How do you get a small protein to cover a patch of hydrophobic side chains when charged ones stand right beside it? That was the problem posed by this site on an anti-sigma factor antagonist from Actinomycetes. Its helices and loops offered leucine, phenylalanine, proline and alanine, interspersed with arginines and acidic residues. Every structure and every outcome I describe was computed, not measured.

Here is the target: MPNTFHCPLHVQREVDGLAVVVRAFGELDQDSVAQLSNELEVALAMATSPFPVVADLSGVTFFGSAGLNELLVRQRQARSARVPFRVVAAHRIVLRPIEASGLEQVLELYPDVDQALAAGHSGRTAG

And here is the starting minibinder, 73 residues long: LFPGFYFYFKPDDDPDDDKFYLYDYEDKEEYIFYFKDDKIIIVDKNGEKYEFPYEKGNLAYMFYLFRKYRRRR

This is the structural model for those sequences.
Amino acid sequence: MPNTFHCPLHVQREVDGLAVVVRAFGELDQDSVAQLSNELEVALAMATSPFPVVADLSGVTFFGSAGLNELLVRQRQARSARVPFRVVAAHRIVLRPIEASGLEQVLELYPDVDQALAAGHSGRTAG
Amino acid sequence: LFPGFYFYFKPDDDPDDDKFYLYDYEDKEEYIFYFKDDKIIIVDKNGEKYEFPYEKGNLAYMFYLFRKYRRRR
Repeated sequence: MPNTFHCPLHVQREVDGLAVVVRAFGELDQDSVAQLSNELEVALAMATSPFPVVADLSGVTFFGSAGLNELLVRQRQARSARVPFRVVAAHRIVLRPIEASGLEQVLELYPDVDQALAAGHSGRTAG
Repeated sequence: LFPGFYFYFKPDDDPDDDKFYLYDYEDKEEYIFYFKDDKIIIVDKNGEKYEFPYEKGNLAYMFYLFRKYRRRR
């Protein structure tokens, strides 16, 4: 088990107009992923198409299988609900595992929340 | 879907270096993990290197091979 600075996961959900932004900070692992999962589930349930749910991972410092699986689960949920699901992933700790897993083919990735909110076209088509 | 692992940085690492620390829940060991242009390199605590061809989308399979190869030691 890595024994670094022990930044527990902190998750915030906020509303920007009709869009919902869920921000995660800290270590996203098998023990903490439920906090993100709970907030994304709520965000997707409260969202109104075509307004997006944004998962902002720019504050994440540990990322791996739990985070990858969570993003896939929420992408599938969003697809079923016809809600745009956009992921903010700029730091290489998140971006490189996403790319190596091939998930950039199915996820809408943005470098920051402002660009995720400003996207003028839904990425509902299969990637 | 993906096997139990995660990546992280240590505070002193160069953020521009394509070096990661990998924790593997299967053996509870820390490794050094590099993404190179055409390969992935994993280095264990003893300095032994494991190299795999890098293809987008193959991460889970590369972990399967890494874990299988490691167990054969």

In the starting model, the binder's N-terminal loop lay against the target helix bearing Ser65 and Asn69, and its first strand ran past target Phe62. Other binder residues met the target stretch from Arg92 to Glu104. Each variant was made from the best design so far, which I call the parent sequence, and was compared with it.

The predicted consequence of Gly57Trp was weakened binding. In the parent sequence, this loop glycine made a hydrogen bond from its backbone to that of target Ala100. With tryptophan, the binder could not be placed reliably. Such a close approach may leave little room for a large side chain.

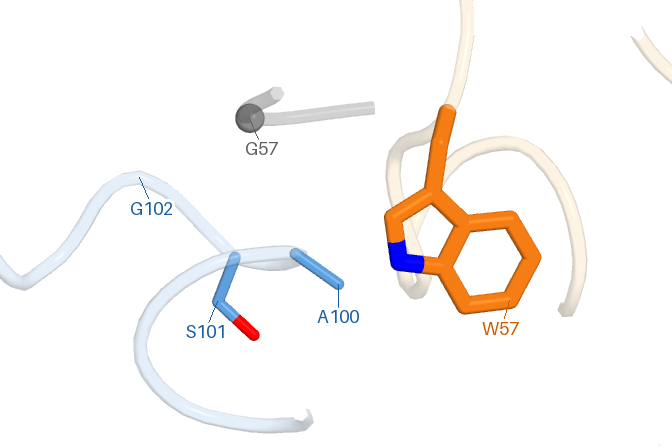
Gly57Trp is overlaid on the parent pose near target Ala100, Ser101 and Gly102, with the old residue gray, the new one orange and the target's residues blue. Here and below, any dashes link polar atoms that lie close in one sampled model; the description keeps to bonds found in a majority of the models.

The computed verdict on Tyr6Trp/Phe7Tyr was reduced binding. On the binder's first strand, Tyr6 had touched target Pro2, Asp29 and Phe62, while Phe7 rested against target Pro97. The variant gave no dependable arrangement. Either the larger ring or the added hydroxyl could have interfered, and I cannot separate them.

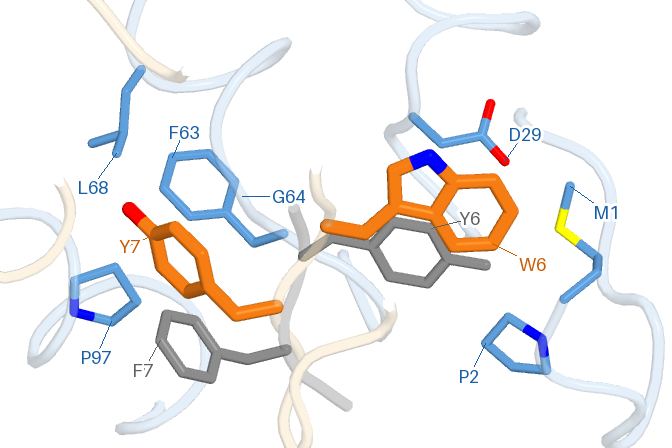
Tyr6Trp/Phe7Tyr is overlaid on the parent pose near target Pro2, Asp29, Leu68 and Pro97.

Next came Phe20Glu, and the outcome for modelled binding was a decline. This residue on the binder's second strand had no consistent target contact, and the variant's placement was uncertain, so contacts offer no explanation. Perhaps a charge disturbed packing that the ring had supported.

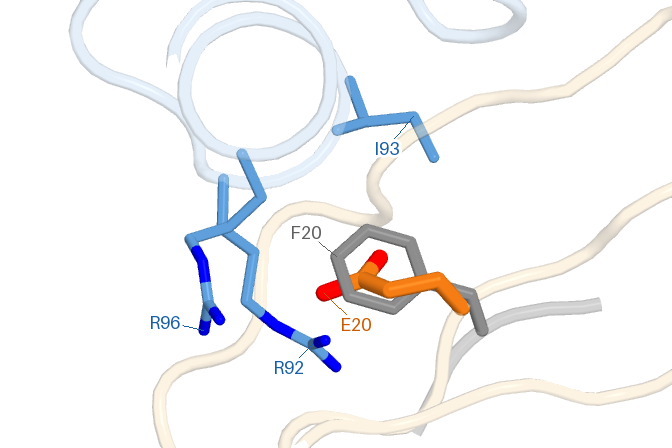
Phe20Glu is overlaid on the parent pose near target Arg92, Ile93 and Arg96.

Phe2His weakened predicted binding. From the binder's N-terminal loop, Phe2 had nestled among target Ser65, Leu68, Asn69 and Ser101, with its backbone hydrogen-bonded to Asn69. No trustworthy complex emerged with histidine, whose smaller, more polar ring probably suited the surface around Leu68 less well.

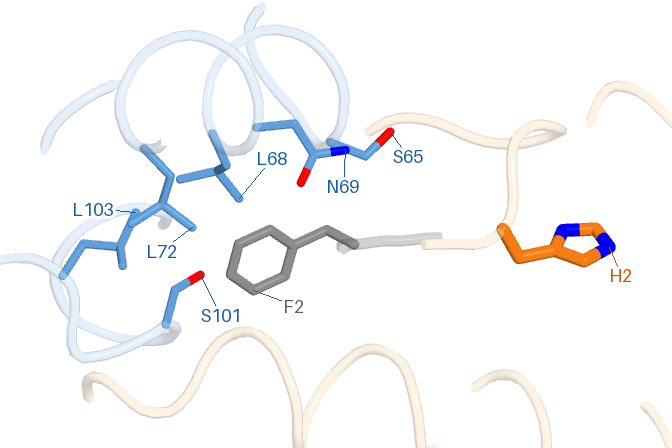
Phe2His is overlaid on the parent pose near target Ser65, Leu68, Asn69 and Ser101.

For Asp18His, the verdict was reduced binding in the model. The binder's loop aspartate had formed a salt bridge with target Arg96. Histidine is mostly neutral and would be a poor substitute in that pairing, although the variant's geometry was too uncertain to confirm this.

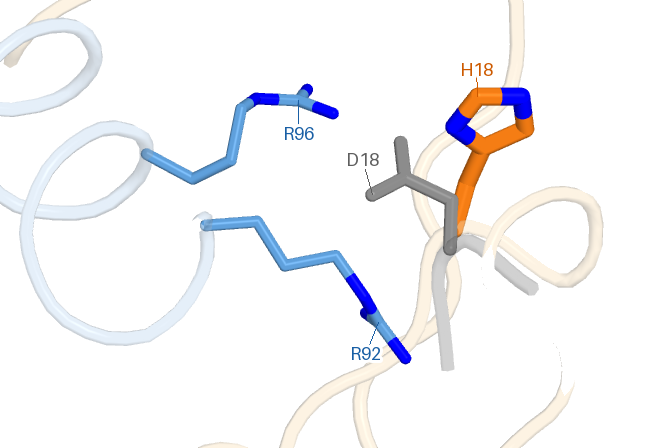
Asp18His is overlaid on the parent pose near target Arg92 and Arg96.

With Lys56Gly, the outcome was a decline in predicted binding. This loop lysine had paired with target Glu104, and without it the binder found no clear position. Glycine removes the charge and also loosens the backbone, and either effect could have mattered.

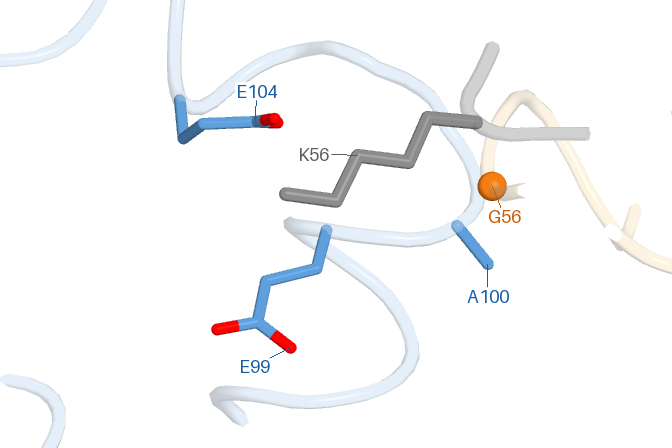
Lys56Gly is overlaid on the parent pose near target Glu99, Ala100 and Glu104.

The computed consequence of Gly57Pro was weaker binding. The glycine's backbone hydrogen bond to target Ala100 gave way to an ill-defined complex. Proline lacks an amide hydrogen and restricts the backbone. Together with the tryptophan result, this suggested that the loop relied on glycine's small size or conformational freedom.

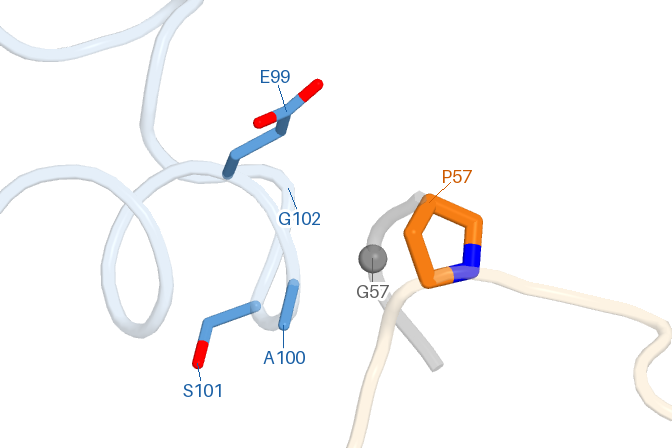
Gly57Pro is shown with target Glu99, Ala100, Ser101 and Gly102.

The verdict on Phe35Ala was reduced predicted binding. From the binder's third strand, the ring had leaned on target Arg96 and Ala100. The alanine variant had no reliable placement, plausibly because a methyl group cannot cover the same nonpolar surface.

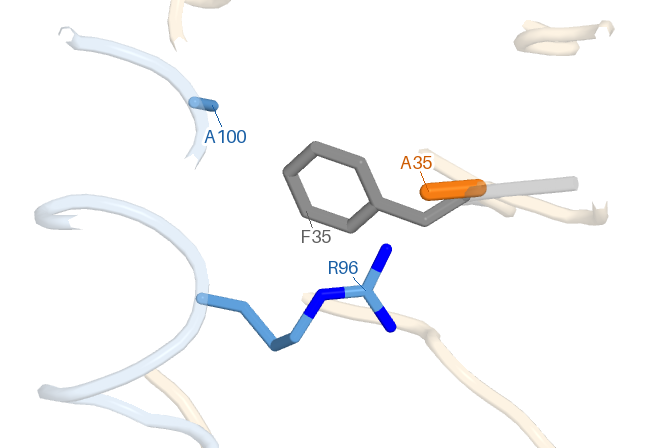
Phe35Ala is overlaid on the parent pose near target Arg96 and Ala100.

The binder then received Phe35Trp/Lys56Asn, and its modelled binding declined. The pair enlarged the ring that had met target Arg96 and Ala100, and removed the charge that had paired with target Glu104. The new contacts could not be determined. Losing lysine may have been enough, so this says little about tryptophan alone.

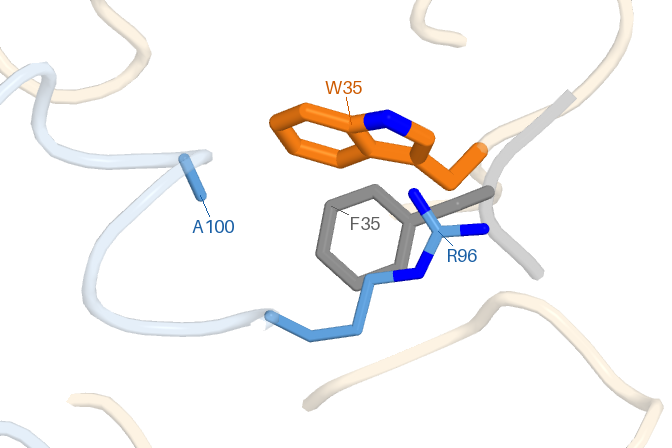
The Phe35Trp mutation is shown with target Arg96 and Ala100.

Phe2Leu had the predicted consequence of weakening binding. Leucine kept the loop position hydrophobic, yet no dependable complex replaced the phenylalanine's fit around target Leu68 and Asn69. I infer that the ring's size and flatness mattered along with its hydrophobicity.

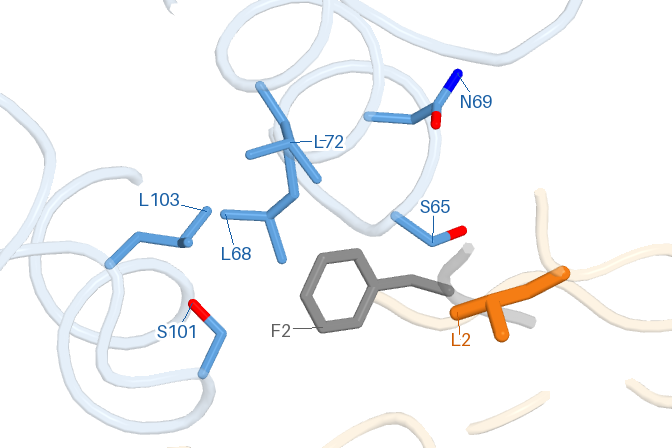
Phe2Leu is shown with target Ser65, Leu68, Asn69 and Ser101.

On Phe20Gln, the computed verdict was reduced binding. Again there was no persistent target contact to lose, and no clear geometry afterward. Since neutral glutamine fell short as glutamate had, the loss of a hydrophobic strand residue seemed a likelier cause than charge alone.

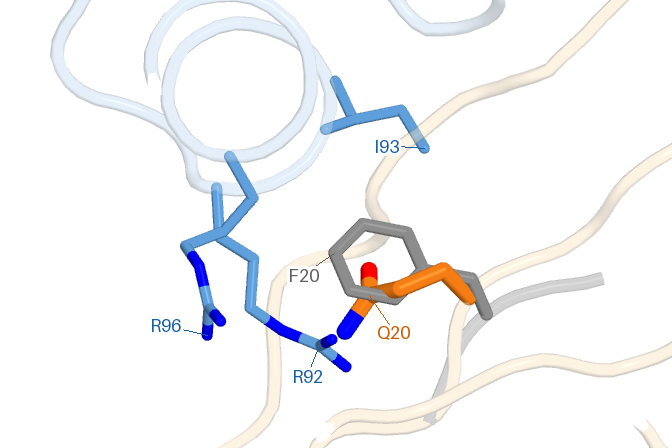
Phe20Gln is overlaid on the parent pose near target Arg92, Ile93 and Arg96.

The mutation Asp17Trp brought essentially no change in predicted binding. The loop aspartate had hydrogen-bonded to target Arg92 through its backbone, whereas tryptophan only grazed that arginine. Meanwhile, binder Phe20 gained contact with target Pro97 and Ala100, which may have compensated. The starting design remained the parent sequence.

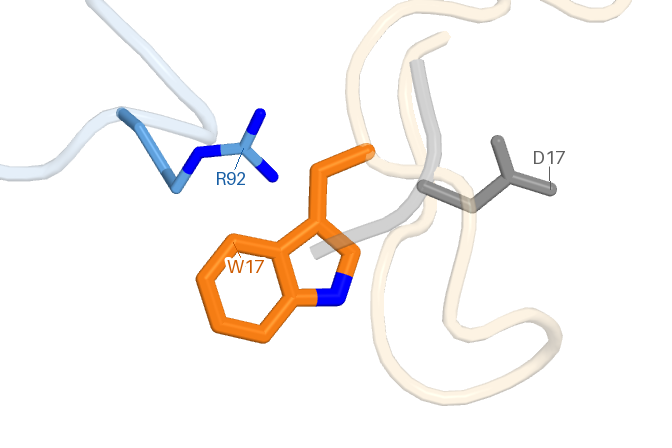
Asp17Trp is shown near target Arg92, with the parent binder overlaid on the new pose.

Phe2Tyr/Phe35Tyr weakened binding in the model. Each mutation added a hydroxyl to a ring, one that had lain against target Leu68 and its neighbors, the other against target Arg96 and Ala100. The resulting complex was too uncertain to read. Burying a hydroxyl without a partner is costly, but that could have happened at either position or both.

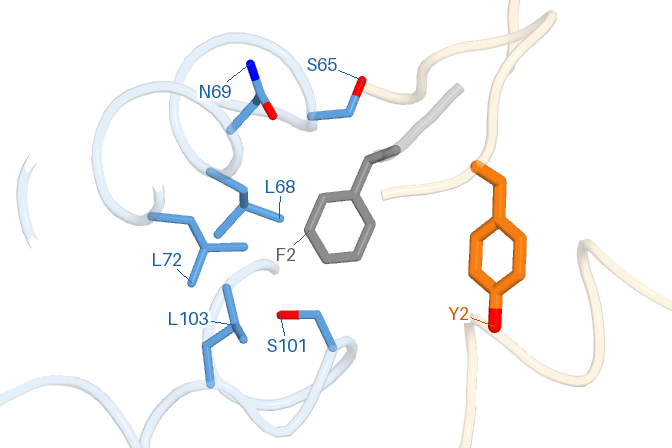
The Phe2Tyr mutation is shown with target Ser65, Leu68, Asn69 and Ser101.

The computed verdict on Glu51Ile was greatly improved binding. Neither residue at this position on the binder's fifth strand kept contact with the target, so the interface does not explain the gain. Isoleucine branches at its beta carbon and favors strands, and it may have stabilized the binder's sheet. This variant became the parent sequence.

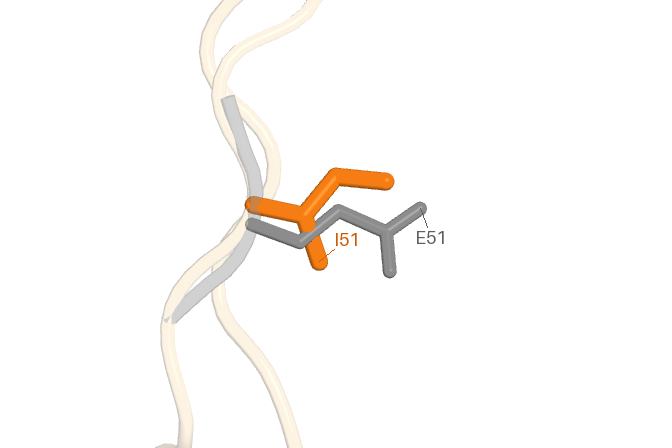
Glu51Ile is shown with no target residue near enough to be drawn.

The binder next received Leu59Phe, and the outcome for predicted binding was a steep decline. Both the old and the new side chain reached from the binder's helix to target Ala100, but elsewhere the backbone of binder Asp17 lost its hydrogen bond to target Arg92. The bulkier ring may have nudged the binder out of position, though so small a change in contacts hardly accounts for the size of the drop.

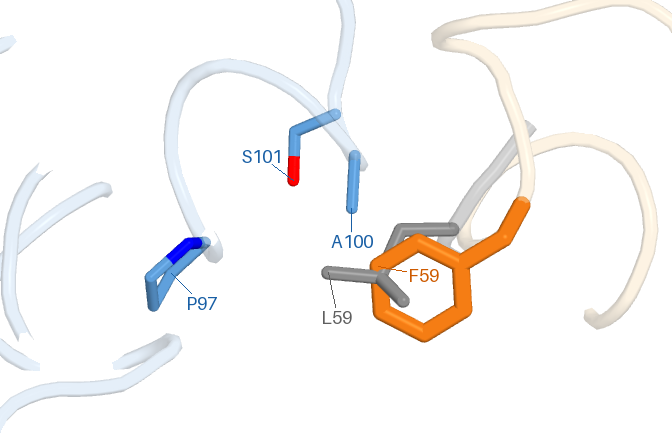
Leu59Phe is shown with target Pro97, Ala100 and Ser101.

The predicted consequence of Lys10Arg was weakened binding. Neither side chain at this first-strand position engaged the target consistently. Elsewhere, binder Pro3 gained a backbone hydrogen bond to target Ser65 and binder Phe5 settled against target Gly64 and Ser65, while binder Phe9 lost touch with target Arg92. That trade does not clearly explain the result, and it shows that new contacts need not mean a better design.

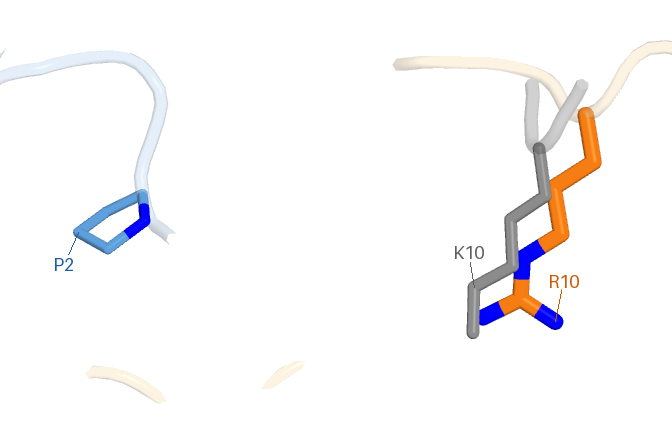
Lys10Arg is shown with target Pro2.

For Tyr8Phe/Phe9Trp, the verdict was reduced binding in the model. On the binder's first strand, position 8 stayed against target Phe62. Tryptophan at position 9 kept the contacts with target Arg92 and Ile93 and extended to Pro97, but the backbone hydrogen bond from binder Asp17 to target Arg92 disappeared. The larger ring may have displaced that loop, although this variant did not separate the two mutations.

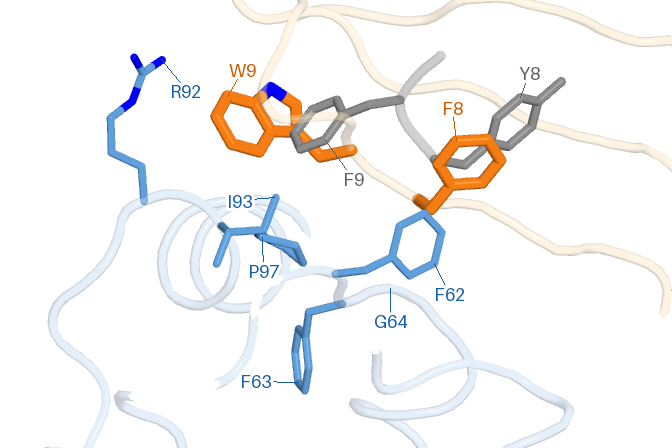
Tyr8Phe/Phe9Trp is shown near target Phe62, Arg92, Ile93 and Pro97, with the parent binder overlaid on the new pose.

With Tyr8Phe/Arg72Asn, the outcome for predicted binding was an improvement. The ring at position 8 still met target Phe62, and position 72, on the binder's helix, had no lasting target contact before or after. Around target Arg92, the backbone hydrogen bond passed from binder Asp17 to Asp12, and binder Pro15 came into contact. I cannot credit either mutation alone, but the result made Phe9Trp the likelier cause of the previous decline. Both Phe8 and Asn72 were carried into the parent sequence.

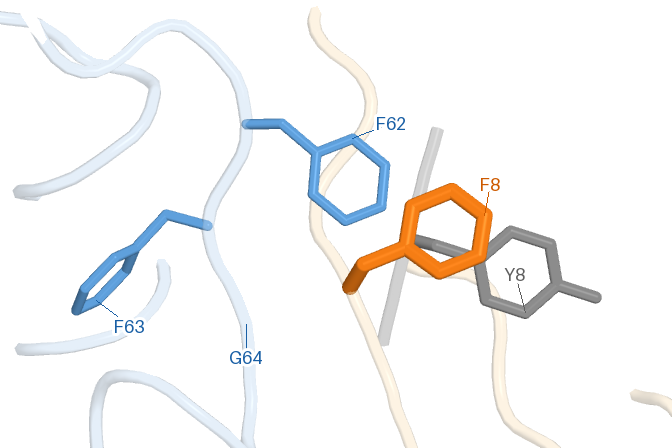
The Tyr8Phe mutation is shown near target Phe62, Phe63 and Gly64, with the parent binder overlaid on the new pose.

The computed consequence of Lys10Glu was strengthened binding. Like the lysine before it, this strand glutamate held no regular contact with the target, and the only change elsewhere was that binder Phe2 stopped touching target Ser65. The contacts therefore leave the gain unexplained. A negative charge may suit the approach to target Arg92 and Arg96 at longer range, which would also fit the poorer showing of arginine here. The mutation was kept.

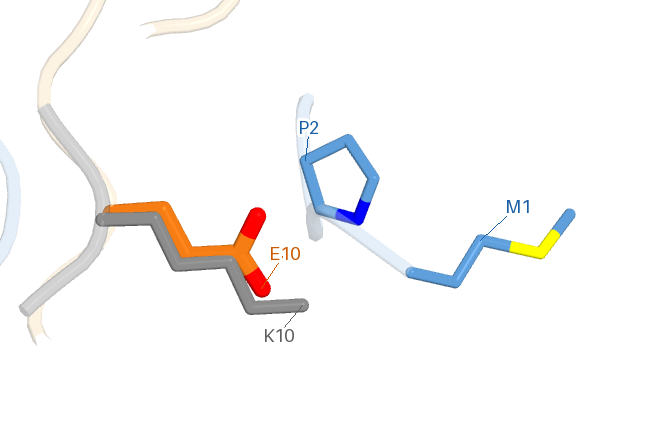
Lys10Glu is shown with target Met1 and Pro2.

That variant was the best overall. It differed from the start by Tyr8Phe/Lys10Glu/Glu51Ile/Arg72Asn, its predicted binding was far better, and its interface was modelled with confidence.

Here is its sequence: LFPGFYFFFEPDDDPDDDKFYLYDYEDKEEYIFYFKDDKIIIVDKNGEKYIFPYEKGNLAYMFYLFRKYRRNR

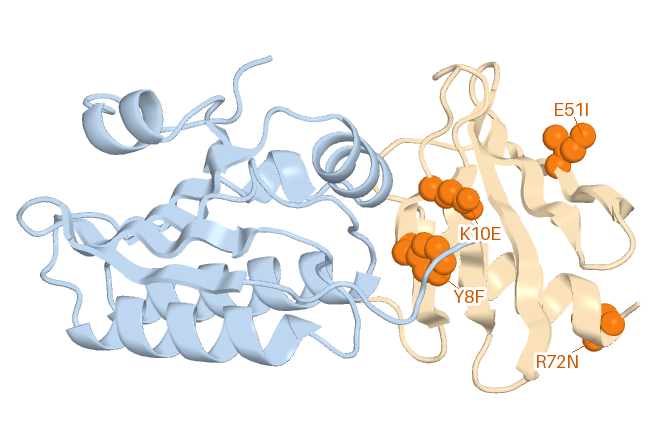
The whole final complex is shown with the target pale blue, the binder pale orange and the side chains that differ from the start as orange spheres.

So what does this target want from a binder? The predictions favored an aromatic first strand laid along the site. In the final model, binder Phe7 and Phe9 made backbone-to-backbone hydrogen bonds with target Ser65 and Phe63, respectively. The Phe7 ring covered target Leu68, binder Phe8 met target Pro2 and Phe62, and binder Phe9 lay among target Arg92, Ile93, Arg96 and Pro97. Binder Phe20 joined it against target Arg96 and Pro97, while binder Phe35 and Leu59 covered target Ala100.

Around that nonpolar center, the predictions favored complementary charges: aspartate at binder position 18 for target Arg92 and Arg96, and lysine at position 56 for target Glu99 and Glu104, followed by glycine at 57. They also preferred phenylalanine at position 2 in the starting design, although in the final model it was binder Leu1 that lay on target Leu68, Asn69 and Leu72. Away from direct contact, they favored isoleucine at 51 and glutamate at 10.

The models argued against removing those paired charges, putting bulk or proline at 57, making position 20 polar, stripping the ring from 35 or enlarging Leu59 to phenylalanine. For this site, they favored keeping the fitted rings and salt bridges while also attending to binder positions that do not touch the target.